Antibody Fv designs against a DUF6504 domain-containing protein from the Bacteroidota/Chlorobiota group

Target sequence: MHLYNETIDVSCKQDIPQLVAWRGGVYHVDRVLDTWTARHAWWTTEEFRRYLLLETTMGVMEIYLGPRGWVLSRVFD

Starting Fv, with the heavy and light chains each numbered sequentially: VH: EVQLVESGGGLVKPGGSLKLSCAASGFTFGFYSMSWVRQTPEKRLEWVAMISSSDGDTYYPDSVKGRFTISRDNAKNTLYLQMSSLRSEDTAMYYCARGKTFFWLAYWGQGTLVTVSS VL: DIQMTQSPASQSASLGESVTITCLASQTVYIAVAWYQQKPGKSPQLLIYAADDRADGVPSRFSGSGSGTKFSFKISSLQAEDFVSYYCQQAYPFQITFGGGTKLEIK

All structures and effects here are computed, so each verdict comes from a model's prediction and not from an experiment.

The first mutant changes light Ile96 to Arg, in CDR-L3, and is more likely to bind than the starting design, by the model. Ile96 has no steady contact with the target, whereas the arginine hydrogen bonds to the backbone of target Gly24. A long side chain tipped with hydrogen bond donors suits an exposed loop backbone, which probably explains the gain. This mutant becomes the parent, the design on which further edits are made.

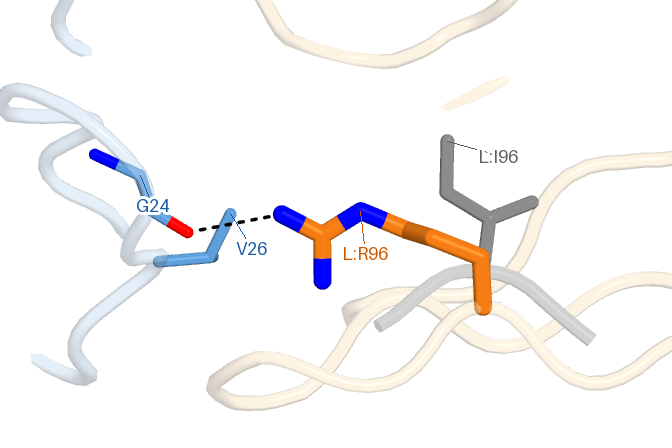
Light Ile96 to Arg beside target Gly24 and Val26, with the old side chain in gray, the new one in orange and the target's residues in blue. Throughout, dashed lines are the polar contacts of just the one model drawn; the text counts only contacts that most of the models share.

Light Asp52 to Gly, together with light Pro93 to Val, is predicted to be very harmful. In the parent, Asp52 in CDR-L2 forms a salt bridge with target Lys13, and Pro93 in CDR-L3 makes a main-chain hydrogen bond with target Val26. Glycine removes the charge, and valine may reshape the loop. The model cannot place this mutant with confidence, and either edit could be responsible. The parent is kept.

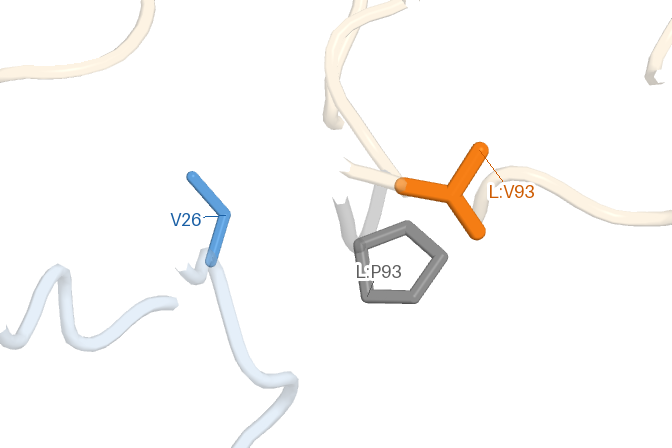
Light Pro93 to Val near target Val26, with the mutant laid onto the parent's pose.

With heavy Ser54 to Val and light Ile31 to Gly, the Fv is less likely to bind, by the model. Ser54 in CDR-H2 only grazes target Glu6 and Arg23, and valine packs against them. In CDR-L1, however, Ile31 rests on target Lys13, Gln18 and Leu19, while glycine keeps just a faint touch on Leu19. The lost packing may outweigh the new contact, though the edits are not tested apart. Neither is carried forward.

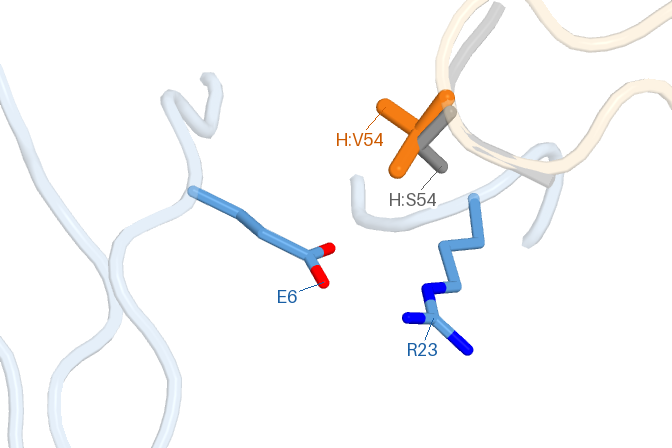
Heavy Ser54 to Val beside target Glu6 and Arg23.

The next mutant combines heavy Ser54 to Tyr, heavy Phe102 to Ser and light Arg96 to Leu. It is predicted to be far less likely to bind and is dropped. The parent's Phe102, in CDR-H3, lies across target strand residues Asp9, Val10, Ser11, Leu19, Val20, Ala21 and Val26, a largely nonpolar patch that a small polar serine would leave uncovered. Leucine cannot make the Arg96 side-chain hydrogen bond to target Gly24, and tyrosine adds bulk at the edge of the site. With no reliable pose, these possible causes cannot be separated.

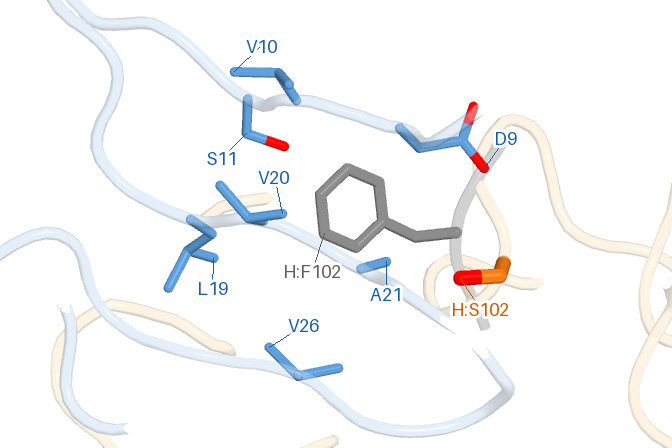
Heavy Phe102 to Ser with target Asp9, Val10, Ser11, Leu19, Val20, Ala21 and Val26.

Changing heavy Tyr59 to Met, light Tyr92 to Lys and light Pro93 to Arg is predicted to do great harm. In the parent, Tyr59 in CDR-H2 leans on target Gly24, and Tyr92 in CDR-L3 packs against target Val26 and Tyr27 while hydrogen bonding to target Thr57. Adjacent positive charges at light 92 and 93 seem a poor match for that surface and could disturb the main-chain bond to Val26. The modelled placement is uncertain, so this is only an inference, and the parent stands.

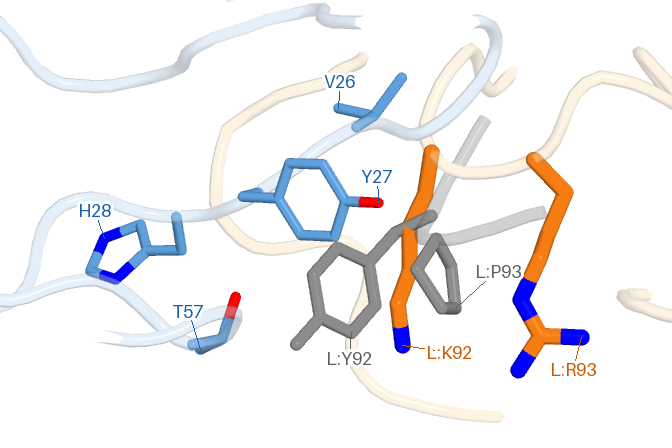
Light Tyr92 to Lys and light Pro93 to Arg near target Val26, Tyr27, His28 and Thr57.

Light Tyr92 to Gln with light Pro93 to Ala also leaves the Fv far less likely to bind, by the model. Again no trustworthy pose emerges, although these replacements are uncharged. Glutamine can hydrogen bond but has no ring to lay against target Val26 and Tyr27, and alanine relaxes the constraint that proline puts on the loop. The loss of Tyr92 is a plausible cause, shared with the previous mutant, but both mutants also replace Pro93. The edits are discarded.

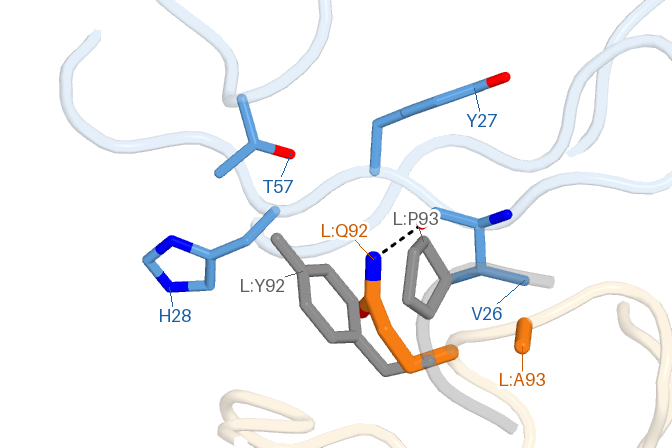
Light Tyr92 to Gln and light Pro93 to Ala near target Val26, Tyr27, His28 and Thr57.

Heavy Ser33 to Ala, light Asp52 to Trp and light Asp53 to Ser are together predicted to be very harmful. Ser33, in CDR-H1, has no lasting target contact in the parent, but Asp52 and Asp53 each form a salt bridge with target Lys13. The mutant strips the negative charge from around that lysine and puts a bulky ring next to it, which may be why the model finds no convincing way to dock it. The parent is unchanged.

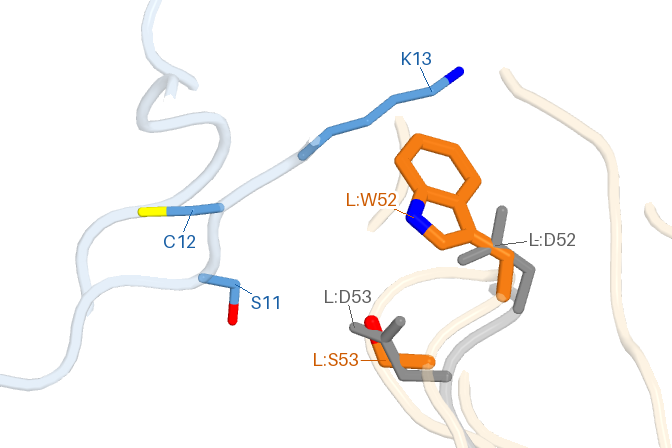
Light Asp52 to Trp and light Asp53 to Ser near target Ser11, Cys12 and Lys13.

On its own, heavy Phe102 to Leu is predicted to be harmless, performing about as well as the parent. Leucine still packs on target Asp9, Ser11, Leu19 and Ala21, and its backbone hydrogen bonds to Asp9, although it no longer reaches Val10, Val20 or Val26. The patch thus seems to accept a sizeable hydrophobic side chain with or without a ring. As there is no clear gain, Phe102 stays.

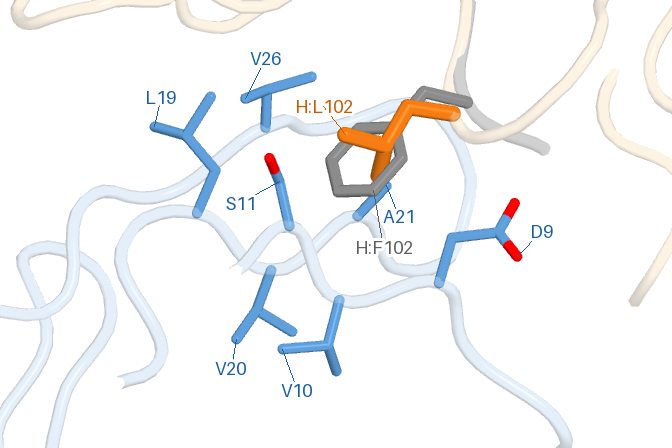
Heavy Phe102 to Leu with target Asp9, Val10, Ser11, Leu19, Val20, Ala21 and Val26.

A mutant with heavy Phe102 to Gly and light Tyr92 to Arg is much less likely to bind, by the model, and is set aside. Glycine offers no side chain to cover the patch around target Leu19 and Ala21, and arginine replaces the ring on target Val26 and Tyr27 with a flexible, charged group. No dependable pose is found, and the loss could stem from either site or both.

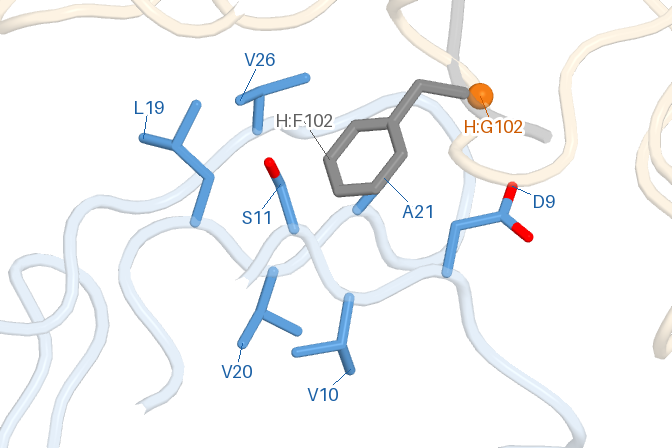
Heavy Phe102 to Gly with target Asp9, Val10, Ser11, Leu19, Val20, Ala21 and Val26.

Pairing light Asp53 to Thr with light Tyr92 to Trp is predicted to be severely harmful. Threonine cannot form the salt bridge to target Lys13. Tryptophan is aromatic, but it is larger than tyrosine and lacks its hydroxyl, so it may not reproduce the hydrogen bond to target Thr57. The model is unsure how this mutant sits, and the pairing leaves open whether tryptophan alone would be tolerated. The parent remains in place.

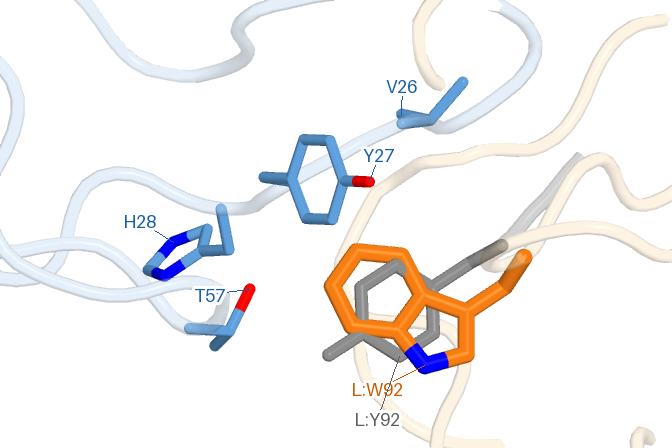
Light Tyr92 to Trp near target Val26, Tyr27, His28 and Thr57.

Heavy Ser54 to Gly leaves the Fv about as likely to bind as before, by the model. The serine's glancing contact with target Glu6 and Arg23 disappears with no evident cost, suggesting that this side chain contributes little. The edit is not adopted.

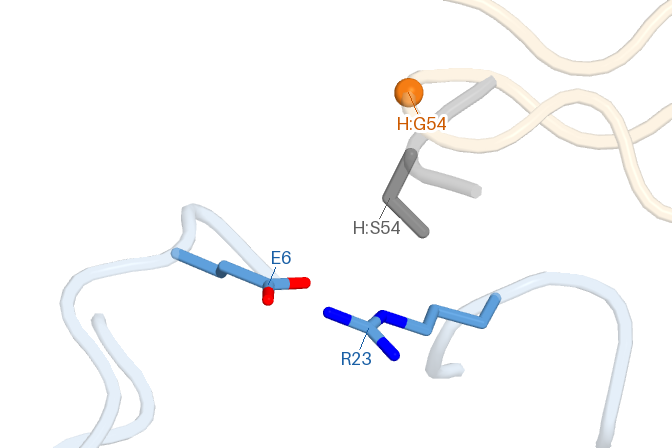
Heavy Ser54 to Gly beside target Glu6 and Arg23.

Light Tyr30 to Gly plus light Ile31 to Glu is predicted to be highly harmful. In the parent, Tyr30 packs against target His28 and Thr57, and Ile31 against target Lys13, Gln18 and Leu19. Glutamate might look like a partner for Lys13, but it would also bring a charge up to Leu19, while glycine removes the neighbouring ring altogether. The mutant has no well-defined pose, perhaps because CDR-L1 loses so much packing, and it goes no further.

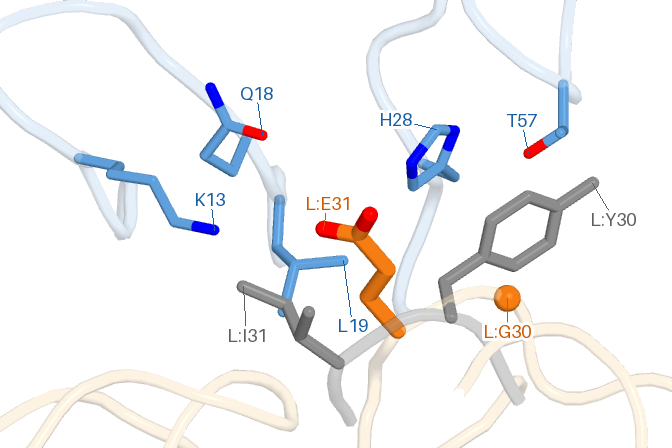
Light Ile31 to Glu and light Tyr30 to Gly near target Lys13, Gln18, Leu19, His28 and Thr57.

The model rates heavy Tyr59 to Thr with light Asp53 to Pro as far less likely to bind. Threonine gives up the contact with target Gly24, and proline gives up the salt bridge with target Lys13. The backbone hydrogen bond from light Ala50 to Lys13 goes too, which suggests a wider disturbance of CDR-L2, though the heavy-chain edit's share is unknown. The parent is retained.

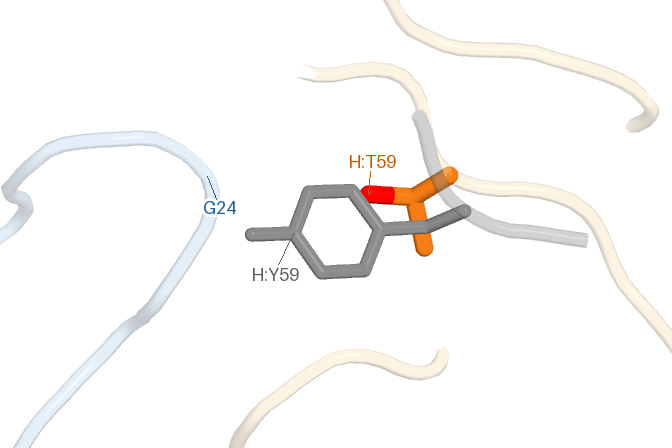
Heavy Tyr59 to Thr beside target Gly24.

Light Asp53 to Phe, made alone, is predicted to be very harmful. The ring packs on target Cys12 and Lys13, but the salt bridge is gone, along with the light Ala50 backbone bond to Lys13 and the packing of light Phe94 on target Tyr27. Nonpolar contact appears to be no substitute for the charge here, and the loss of Asp53 could help explain the earlier mutants carrying Ser, Thr or Pro at this position. The aspartate stays.

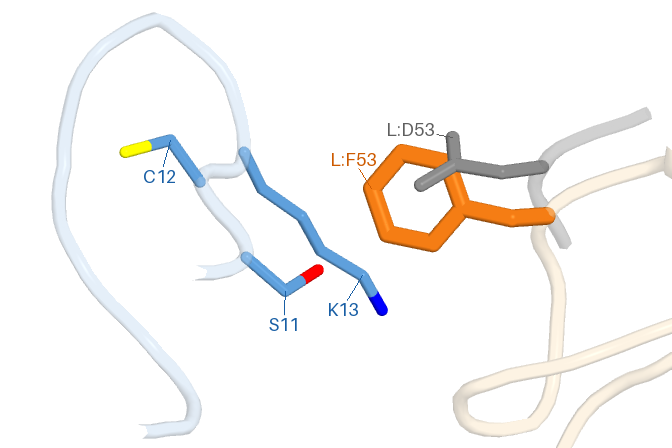
Light Asp53 to Phe near target Ser11, Cys12 and Lys13.

Light Ala91 to Leu, light Pro93 to Gly and light Phe94 to Arg, all in CDR-L3, are together predicted to be helpful. Leucine packs on target Val26, which alanine only brushes. Glycine keeps the main-chain hydrogen bond to Val26, so that bond does not require proline. Where Phe94 lies against target Gly24, Gly25 and Tyr27, arginine packs on Gly24 and hydrogen bonds to the backbone of target Arg23. Heavy Trp104 also gains contact with target Leu19. Fuller packing and the added backbone bond may both contribute, but no single edit can be credited. This mutant is the new parent.

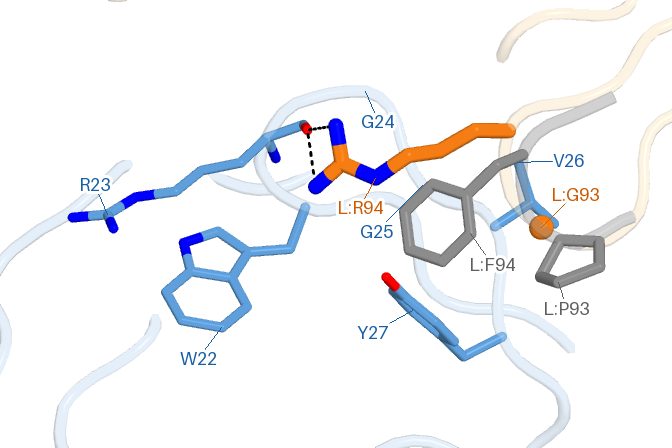
Light Phe94 to Arg and light Pro93 to Gly with target Trp22, Arg23, Gly24, Gly25, Val26 and Tyr27.

With heavy Asp55 to Gly and heavy Tyr59 to Gly, the Fv is more likely to bind, by the model. In this parent Asp55 has no steady target contact, while Tyr59 packs on target Arg23 and Gly24 and hydrogen bonds to the Arg23 backbone. Neither glycine holds a contact, and the surrounding interface shifts. Heavy Phe31 now packs on target Arg68, heavy Ser33 hydrogen bonds to target Asp9, and heavy Asp57 comes close to the like charge of target Glu6. Heavy Phe103 leaves target Val26, and light Arg96 loses its bond to target Gly24. A slimmer CDR-H2 may let CDR-H1 settle against the target, but these mixed changes do not fully explain the gain. Both edits pass into the parent.

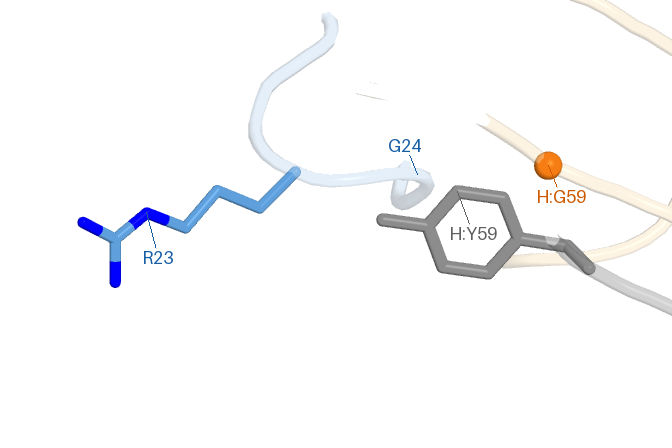
Heavy Tyr59 to Gly beside target Arg23 and Gly24.

Light Tyr30 to Asn is predicted to be strongly harmful. Asparagine still touches target His28 but no longer reaches target Thr57, and light Tyr92 loses its packing on target Val26. The large ring probably both covers this part of the target and helps hold Tyr92 in place, which would also fit the earlier mutant with glycine here. The edit is rejected.

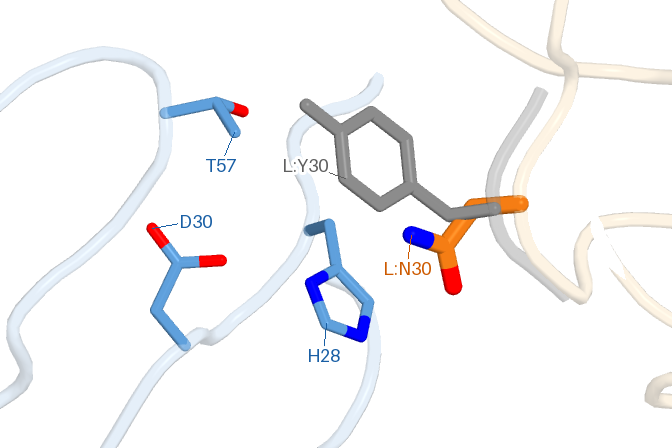
Light Tyr30 to Asn near target His28, Asp30 and Thr57.

The best design overall carries heavy Asp55 to Gly and Tyr59 to Gly, with light Ala91 to Leu, Pro93 to Gly, Phe94 to Arg and Ile96 to Arg. By the model, it is far more likely to bind than the starting Fv, and its interface is predicted with confidence.

Final Fv: VH: EVQLVESGGGLVKPGGSLKLSCAASGFTFGFYSMSWVRQTPEKRLEWVAMISSSGGDTGYPDSVKGRFTISRDNAKNTLYLQMSSLRSEDTAMYYCARGKTFFWLAYWGQGTLVTVSS VL: DIQMTQSPASQSASLGESVTITCLASQTVYIAVAWYQQKPGKSPQLLIYAADDRADGVPSRFSGSGSGTKFSFKISSLQAEDFVSYYCQQLYGRQRTFGGGTKLEIK

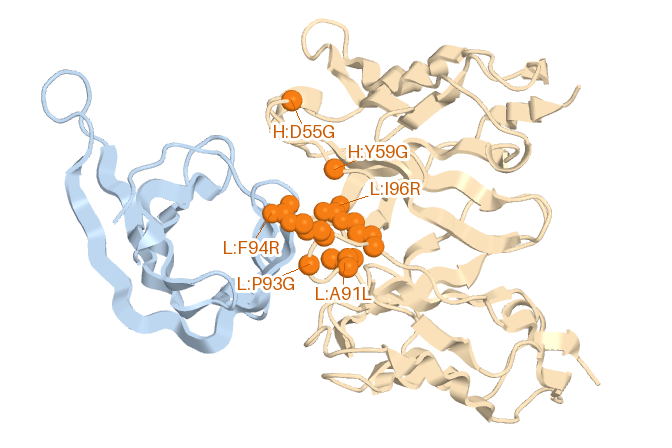
The whole final complex, with the target in pale blue, the Fv in pale orange and the side chains that differ from the start as orange spheres.

The predictions favor a binder that covers the target's strands with hydrophobic side chains and meets target Lys13 with negative charge. Heavy 102 suits Phe or Leu over the patch around target Leu19 and Ala21, supported by heavy Phe103 and Trp104. Light Asp53 and light Tyr30 have the clearest case for being kept, since a lone edit to either brings a large predicted loss. Light Asp52 at target Lys13, light Ile31 at target Lys13 and Gln18, and light Tyr92 at target Val26, Tyr27 and Thr57 also look important, although they are only changed in combination.

Around target Arg23 to Val26, the predictions favor hydrogen bonds to the backbone, made in the final design by the light Arg94 side chain and the light Gly93 main chain, with Leu at light 91. Arg at light 96 is helpful when introduced, though its bond does not persist. CDR-H2 can afford small residues, with glycine harmless at heavy 54 and favored at heavy 55 and 59 together. The changes to avoid, by the model, are removing the acidic side chains beside target Lys13, shrinking light Tyr30 or Ile31, replacing light Tyr92, and putting a tiny or polar residue at heavy 102.